A tryptophan on a helix of a pentatricopeptide repeat protein from a flowering plant is the landmark of this binding site. Nonpolar side chains sit beside it, and a neighbouring helix carries a run of glutamates. The binder is an 87-residue miniprotein that lays two helices across this surface. Every structure and binding outcome here comes from a model's prediction, with nothing measured in the lab.

Target sequence: MQLVEKDPEGAIVWFWKAINGGDRVDSAVKDMAVVMTQLDRPEEAIEAINSFRCLCSKNSHPSLDNLLIDLYKFYKQPYDFNVEPPRS

Starting binder sequence: MSENFKLLNELSRLFGKAAEKEFKKSKKLKKEGKEEKADKILDIMRSIFLKIAALRAALKNADEEIEKKIKKEAEKLRRDLLSIINN

Predicted complex (target, then binder):
Amino acid sequence: MQLVEKDPEGAIVWFWKAINGGDRVDSAVKDMAVVMTQLDRPEEAIEAINSFRCLCSKNSHPSLDNLLIDLYKFYKQPYDFNVEPPRS
Amino acid sequence: MSENFKLLNELSRLFGKAAEKEFKKSKKLKKEGKEEKADKILDIMRSIFLKIAALRAALKNADEEIEKKIKKEAEKLRRDLLSIINN
Repeated sequence: MQLVEKDPEGAIVWFWKAINGGDRVDSAVKDMAVVMTQLDRPEEAIEAINSFRCLCSKNSHPSLDNLLIDLYKFYKQPYDFNVEPPRS
Repeated sequence: MSENFKLLNELSRLFGKAAEKEFKKSKKLKKEGKEEKADKILDIMRSIFLKIAALRAALKNADEEIEKKIKKEAEKLRRDLLSIINN
């Protein structure tokens, strides 16, 4: 995290390489999304979570989903987070 | 949800499949000493990732004309990702 504050773009590249290597993928995806959010790039953070979810363990999915929910709330995404239109 | 939002979510799922395949390929190339080819794979995947993210950003306040452009670009990316997956 200290390296992230000094060189956030370099940290994102490092996380890409970690994900590519298959080492600590779960934490790399989360940390990368956090850094992207700190850089005011929430769309990239959302994409990182959505794109790399399948590479993460099932144990990480609830925390990834919590991050995604927070990003949609903070980002005020115009898309309804519920995936189905109203039926009543 | 909008048609484009569903399409972007499909792109993210396809990206994950393509990345799983392409990252294994890049890792193998590095072990073979072919670092330039391995890095090129990662650059291509990062470029696609950033394009999907840019389309998400564009969708946020898109009018009808911008939504048509988003759909056109998203379908192009879908074809690119399917090509990678099926290659």

At the outset, the binder's first helix sets F15 and F23 against the target's W16 and F52, while binder S12 hydrogen-bonds to target E47. On the second helix, binder F49 nestles among target W16, M36, A48 and F52, and binder R56 forms a salt bridge with target E47. All substitutions are in the binder, and each variant is compared with the current lead, initially this design.

What does S12R/F49L, one substitution on each helix, do?

Result: The variant is far less likely to bind, by the model. It has no reliable pose, so its contacts are unknown. Arginine is much longer than the serine that bonded to target E47, and leucine offers less surface than the ring lying against target W16 and F52. Either could be responsible.

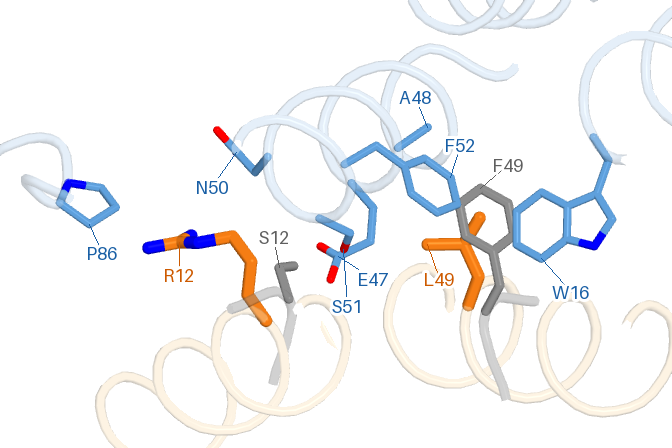
F49L and S12R near target W16, E47, N50 and F52, with old side chains gray, new ones orange and target residues blue. The close-ups each come from a single predicted structure, whose polar contacts are dashed; the text counts only contacts that most of the models share.

How does the second helix take a pair of histidines, L50H/A53H?

Result: The pair is expected to hurt badly, and the model cannot place the binder with confidence. Binder L50 rested on target E44, and binder A53 on both E44 and E47. A ring may not fit where a methyl group did, though neither histidine is tried alone.

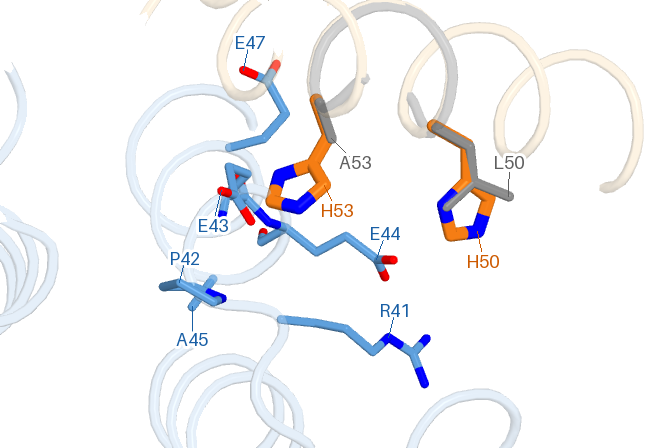
A53H and L50H, laid onto the earlier design's pose, near target E43, E44 and E47.

What about S12A/A57I?

Result: By the score it is far inferior, with no dependable pose. Alanine removes the hydroxyl that bonded to target E47, while isoleucine puts a branched, greasy group where binder A57 met target E43. Both look awkward beside acidic residues, and the blame cannot be divided.

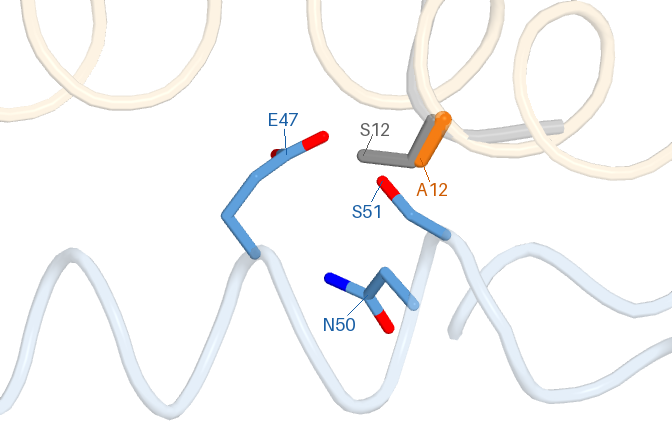
S12A beside target E47, N50 and S51.

And a lysine there on its own, A57K?

Result: The model finds this variant more likely to bind, and it becomes the current lead. The lysine lies against target E43 as the alanine did, while binder L50 slips away from target E44. No salt bridge appears, but a positive charge plausibly suits this acidic patch in a way that alanine and isoleucine cannot.

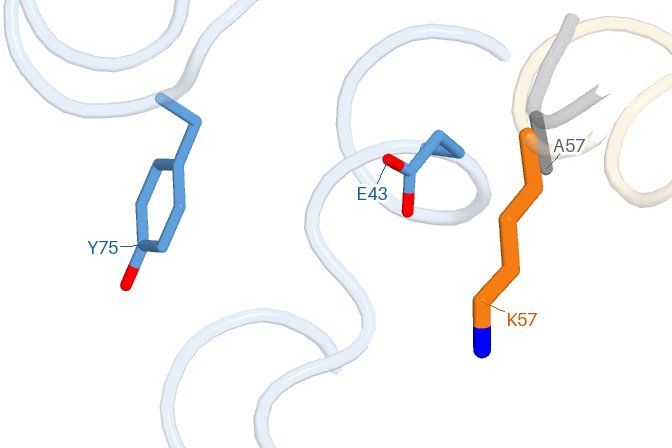
A57K with target E43 and Y75.

How does F5Y/G16H on the first helix compare?

Result: It is expected to hurt a great deal, and no trustworthy pose emerges. In the current lead, binder F5 has no steady contact, and binder G16 just grazes target S51 and C54. Glycine may be what lets the helix lie close here, although the tyrosine's extra hydroxyl cannot be ruled out.

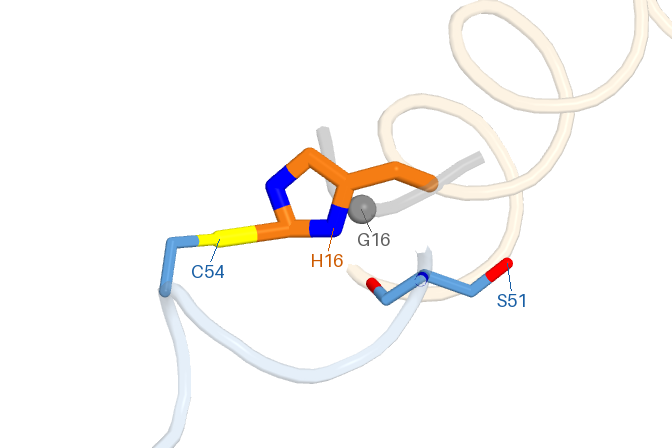
G16H next to target S51 and C54.

What happens with F49M in the second helix?

Result: Binding becomes much less likely, by the model. Methionine still reaches target W16, E47 and A48 but loses M36, S51 and F52. Binder R56 also stops resting on target E43 and I46, though binder L50 regains target E44. A broad, rigid ring seems to fill this hollow better than a flexible chain, which would also fit the earlier result with leucine.

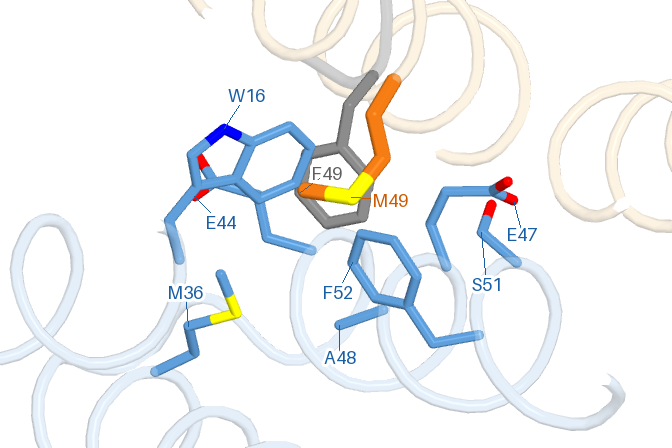
F49M among target W16, M36, E47, A48, S51 and F52.

What comes of combining A19Q/K27R/L42E?

Result: The combination is far inferior by the score. Binder Q19 presses on target F52, which the alanine only brushed, and binder F23 loses that residue. Binder R27 and E42 make only glancing contact, where the lysine lay against target G21 and the leucine against target N20. This variant alone cannot say which substitution matters.

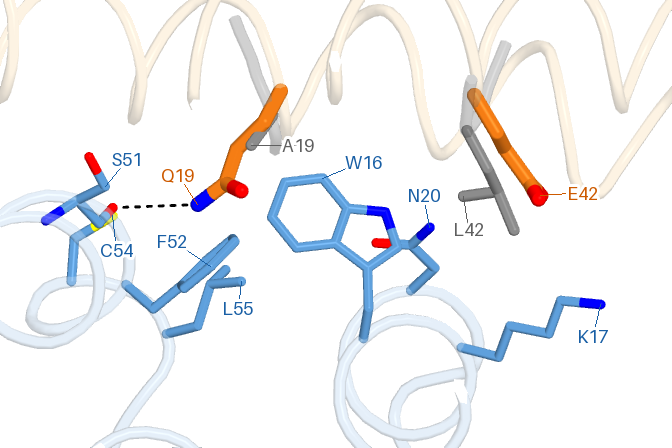
A19Q and L42E near target W16, K17, N20 and F52.

How does the model judge S26D/R46F?

Result: It rates the variant much less likely to bind, despite new contacts. Binder D26 hydrogen-bonds to target N20, which the serine scarcely reached. Binder F46 keeps the arginine's contact with target W16 and adds I12. Meanwhile binder F49 loses target F52, so the pair may disturb the central packing. It also makes the binder more negative against a largely acidic site.

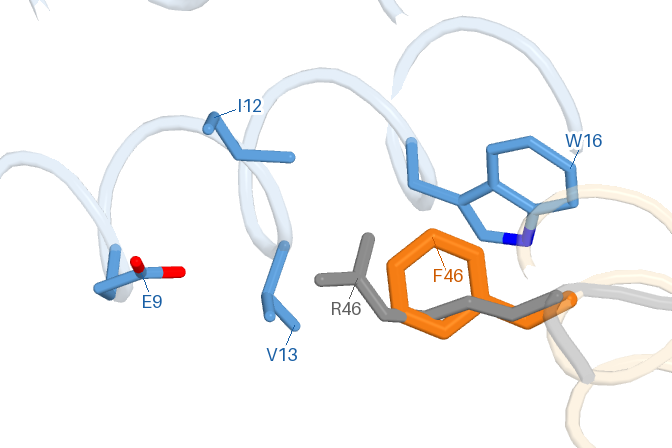
R46F with target I12 and W16.

What does A19Q do by itself?

Result: This single substitution is expected to hurt severely. Glutamine again leans on target F52, while binder F49 loses that ring and binder K27 loses target G21. Binder L50 returns to target E44. A larger polar side chain probably crowds the aromatic cluster, and it could account for the earlier triple's poor showing.

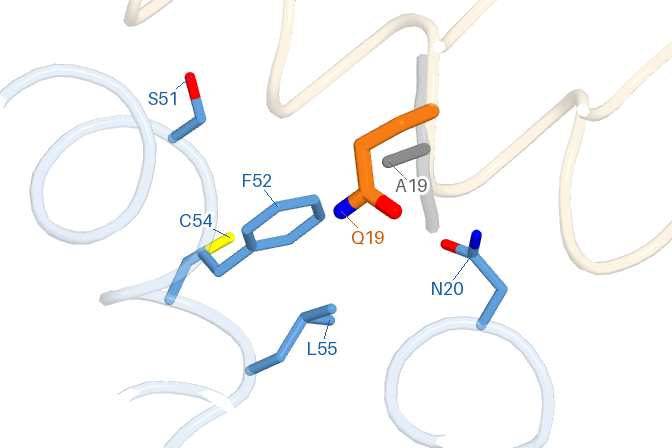
A19Q near target N20, S51, F52 and L55.

Does swapping one positive residue for another, K60R, matter?

Result: The variant is about level by the score, and the current lead stays. The lysine only skimmed target E43, K76 and P78, whereas arginine forms a salt bridge with E43 and rests on Y75. The contacts look better, and they do not explain the lack of a gain.

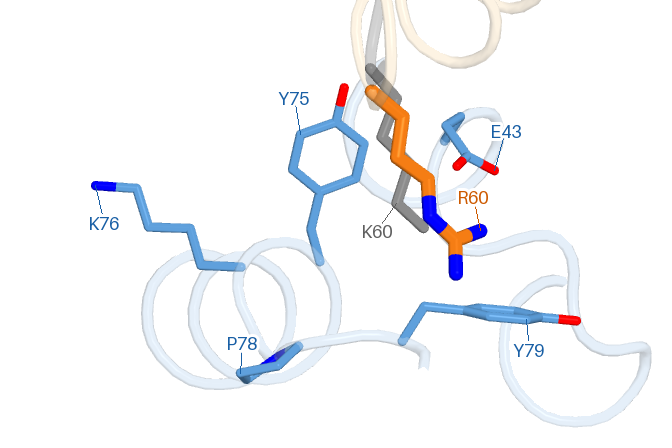
K60R near target E43, Y75, K76 and P78.

Where does S12N/K27T/R56H leave the design?

Result: It is far less likely to bind, by the model, which settles on no convincing pose. The substitutions replace binder S12, bonded to target E47, binder K27, lying on target G21, and binder R56, salt-bridged to target E47. Histidine is shorter than arginine and mostly uncharged, so it is a reasonable suspect, but only one of three.

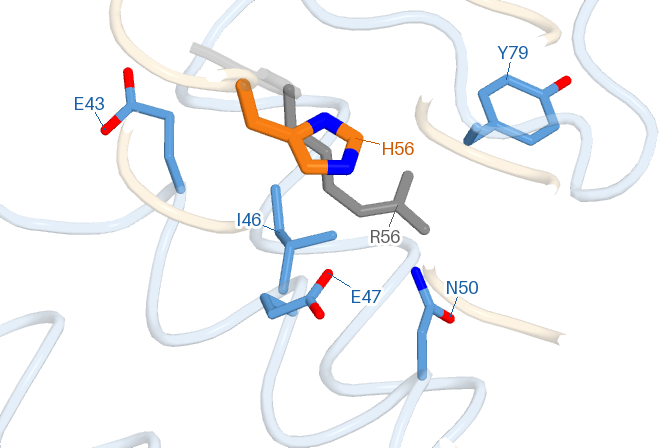
R56H near target E43, I46 and E47.

What if earlier substitutions are regrouped as K27R/L42E/K60R?

Result: Together they are expected to help, and all three pass into the current lead. Binder R27 keeps the contact with target G21 and adds a hydrogen bond to the backbone of target N20. Binder E42 trades leucine's packing on target N20 for a salt bridge with target K17. Binder R60 again pairs with target E43.

Since K60R alone changed little, the gain probably involves the other two or the combination. Both appeared earlier alongside A19Q, a reminder that one harmful substitution can mask its companions.

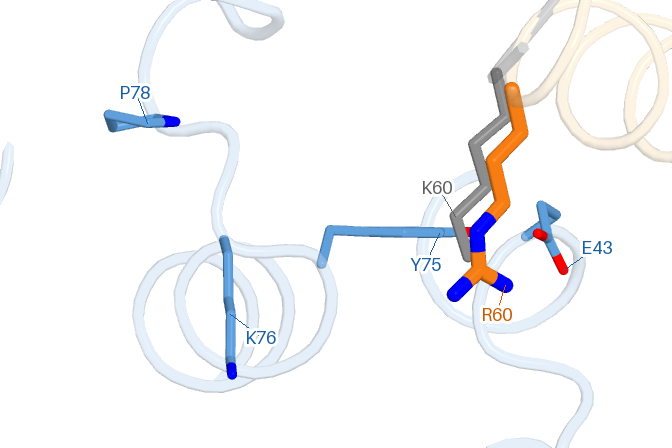
K60R with target E43 and Y75.

How does F23I on the first helix fare?

Result: It is inferior by the score. The phenylalanine spanned target I19, N20, F52 and L55, and isoleucine retains only N20. Binder R27 gains a hydrogen bond to the backbone of target I19, and binder D39 a salt bridge with target K17, but these apparently cannot replace the ring's nonpolar reach.

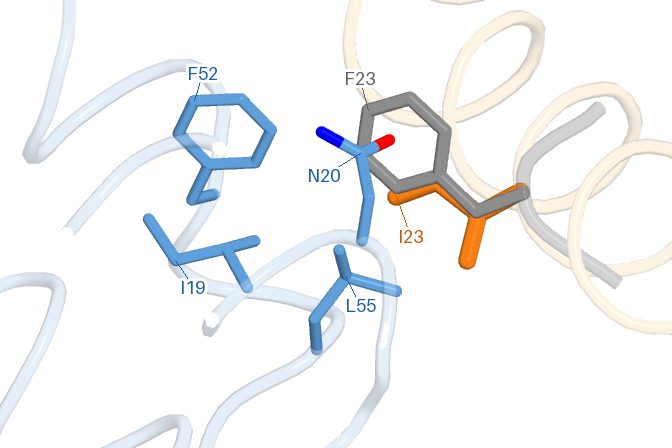
F23I with target I19, N20, F52 and L55.

What is the effect of E42A?

Result: By the model, binding is about as likely as before, so the current lead keeps its glutamate. Alanine gives up the salt bridge with target K17 and hardly reaches target W16 and N20, while binder F23 picks up W16. The bridge seems dispensable, perhaps because water competes for exposed charges.

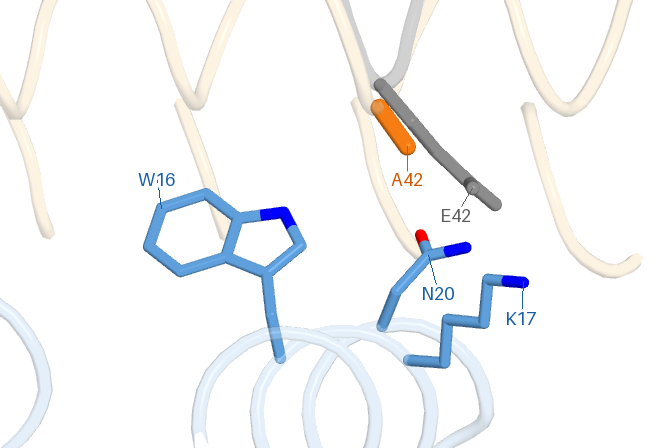
E42A near target W16, K17 and N20.

What about an aspartate on the first helix, A19D?

Result: This is expected to hurt. Where alanine brushed target F52, aspartate hydrogen-bonds to target W16 and N20, but binder F23 loses target I19, F52 and L55. Binder F5 and F49 gain target Y72 and E44 respectively, and binder K30 comes close to the like-charged target K17. As with glutamine, a larger polar residue seems to make its own contacts at the expense of a neighbouring ring.

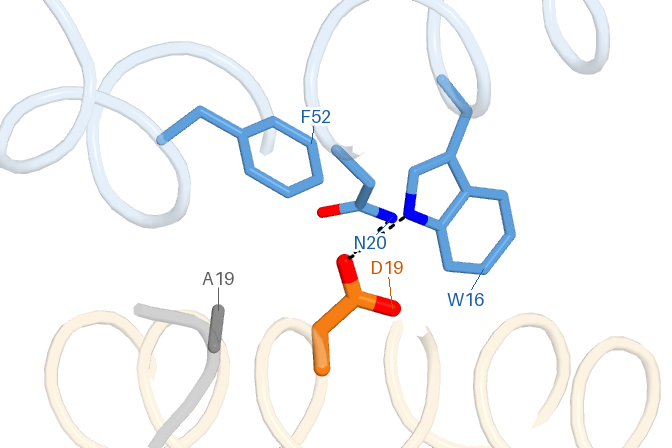
A19D with target W16, N20 and F52.

How does F15L/L50N perform?

Result: The pair is superior by the score and is carried forward. Binder L15 keeps target S51 but gives up the phenylalanine's contacts with W16 and F52. Binder N50 has no steady partner, where leucine grazed target E44. Elsewhere, binder A19 settles onto target F52, binder E20 reaches target C54, and binder F23 exchanges target F52 for W16.

The smaller leucine may let the first helix reseat, and asparagine may suit a position facing water. Neither is tested separately.

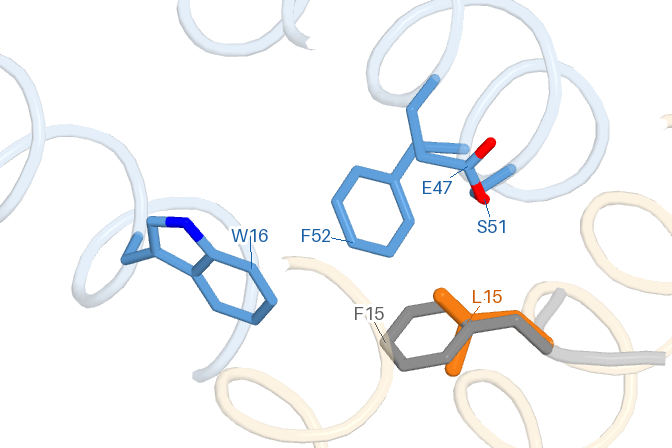
F15L near target W16, E47, S51 and F52.

The best design overall is this last one, carrying F15L/K27R/L42E/L50N/A57K/K60R. The model is confident in its interface and finds it far more likely to bind than the starting design.

Final binder sequence: MSENFKLLNELSRLLGKAAEKEFKKSRKLKKEGKEEKADKIEDIMRSIFNKIAALRKALRNADEEIEKKIKKEAEKLRRDLLSIINN

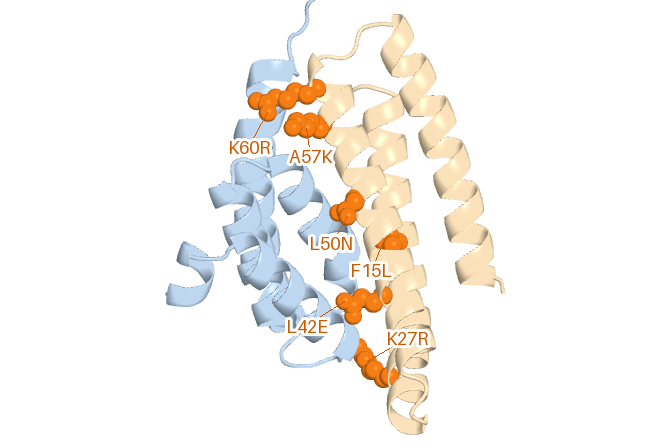
The final complex, with the target pale blue, the binder pale orange and side chains that differ from the start as orange spheres.

So what does this target want from a binder? The predictions favor aromatic rings at binder positions 49 and 23, the first lying among target W16, M36, A48 and F52, the second covering target W16, I19 and L55. Between them, binder position 19 does best as a small alanine, while position 15 can take a leucine, at least alongside L50N.

Facing target E43 and E47, the predictions favor positive side chains: binder K57 has the clearest support, R56 supplies a persistent salt bridge, and position 60 accepts lysine or arginine. At the other edge, binder R27 bonds to the target backbone, and position 42 accepts glutamate or alanine. Binder S12, G16, A53 and R56 are prudent to keep, although they were only changed in combinations.

The things to avoid are smaller replacements for the two key rings and larger polar residues at binder position 19. In these models, a new hydrogen bond or salt bridge is a poor trade for the packing around the target's W16 and F52.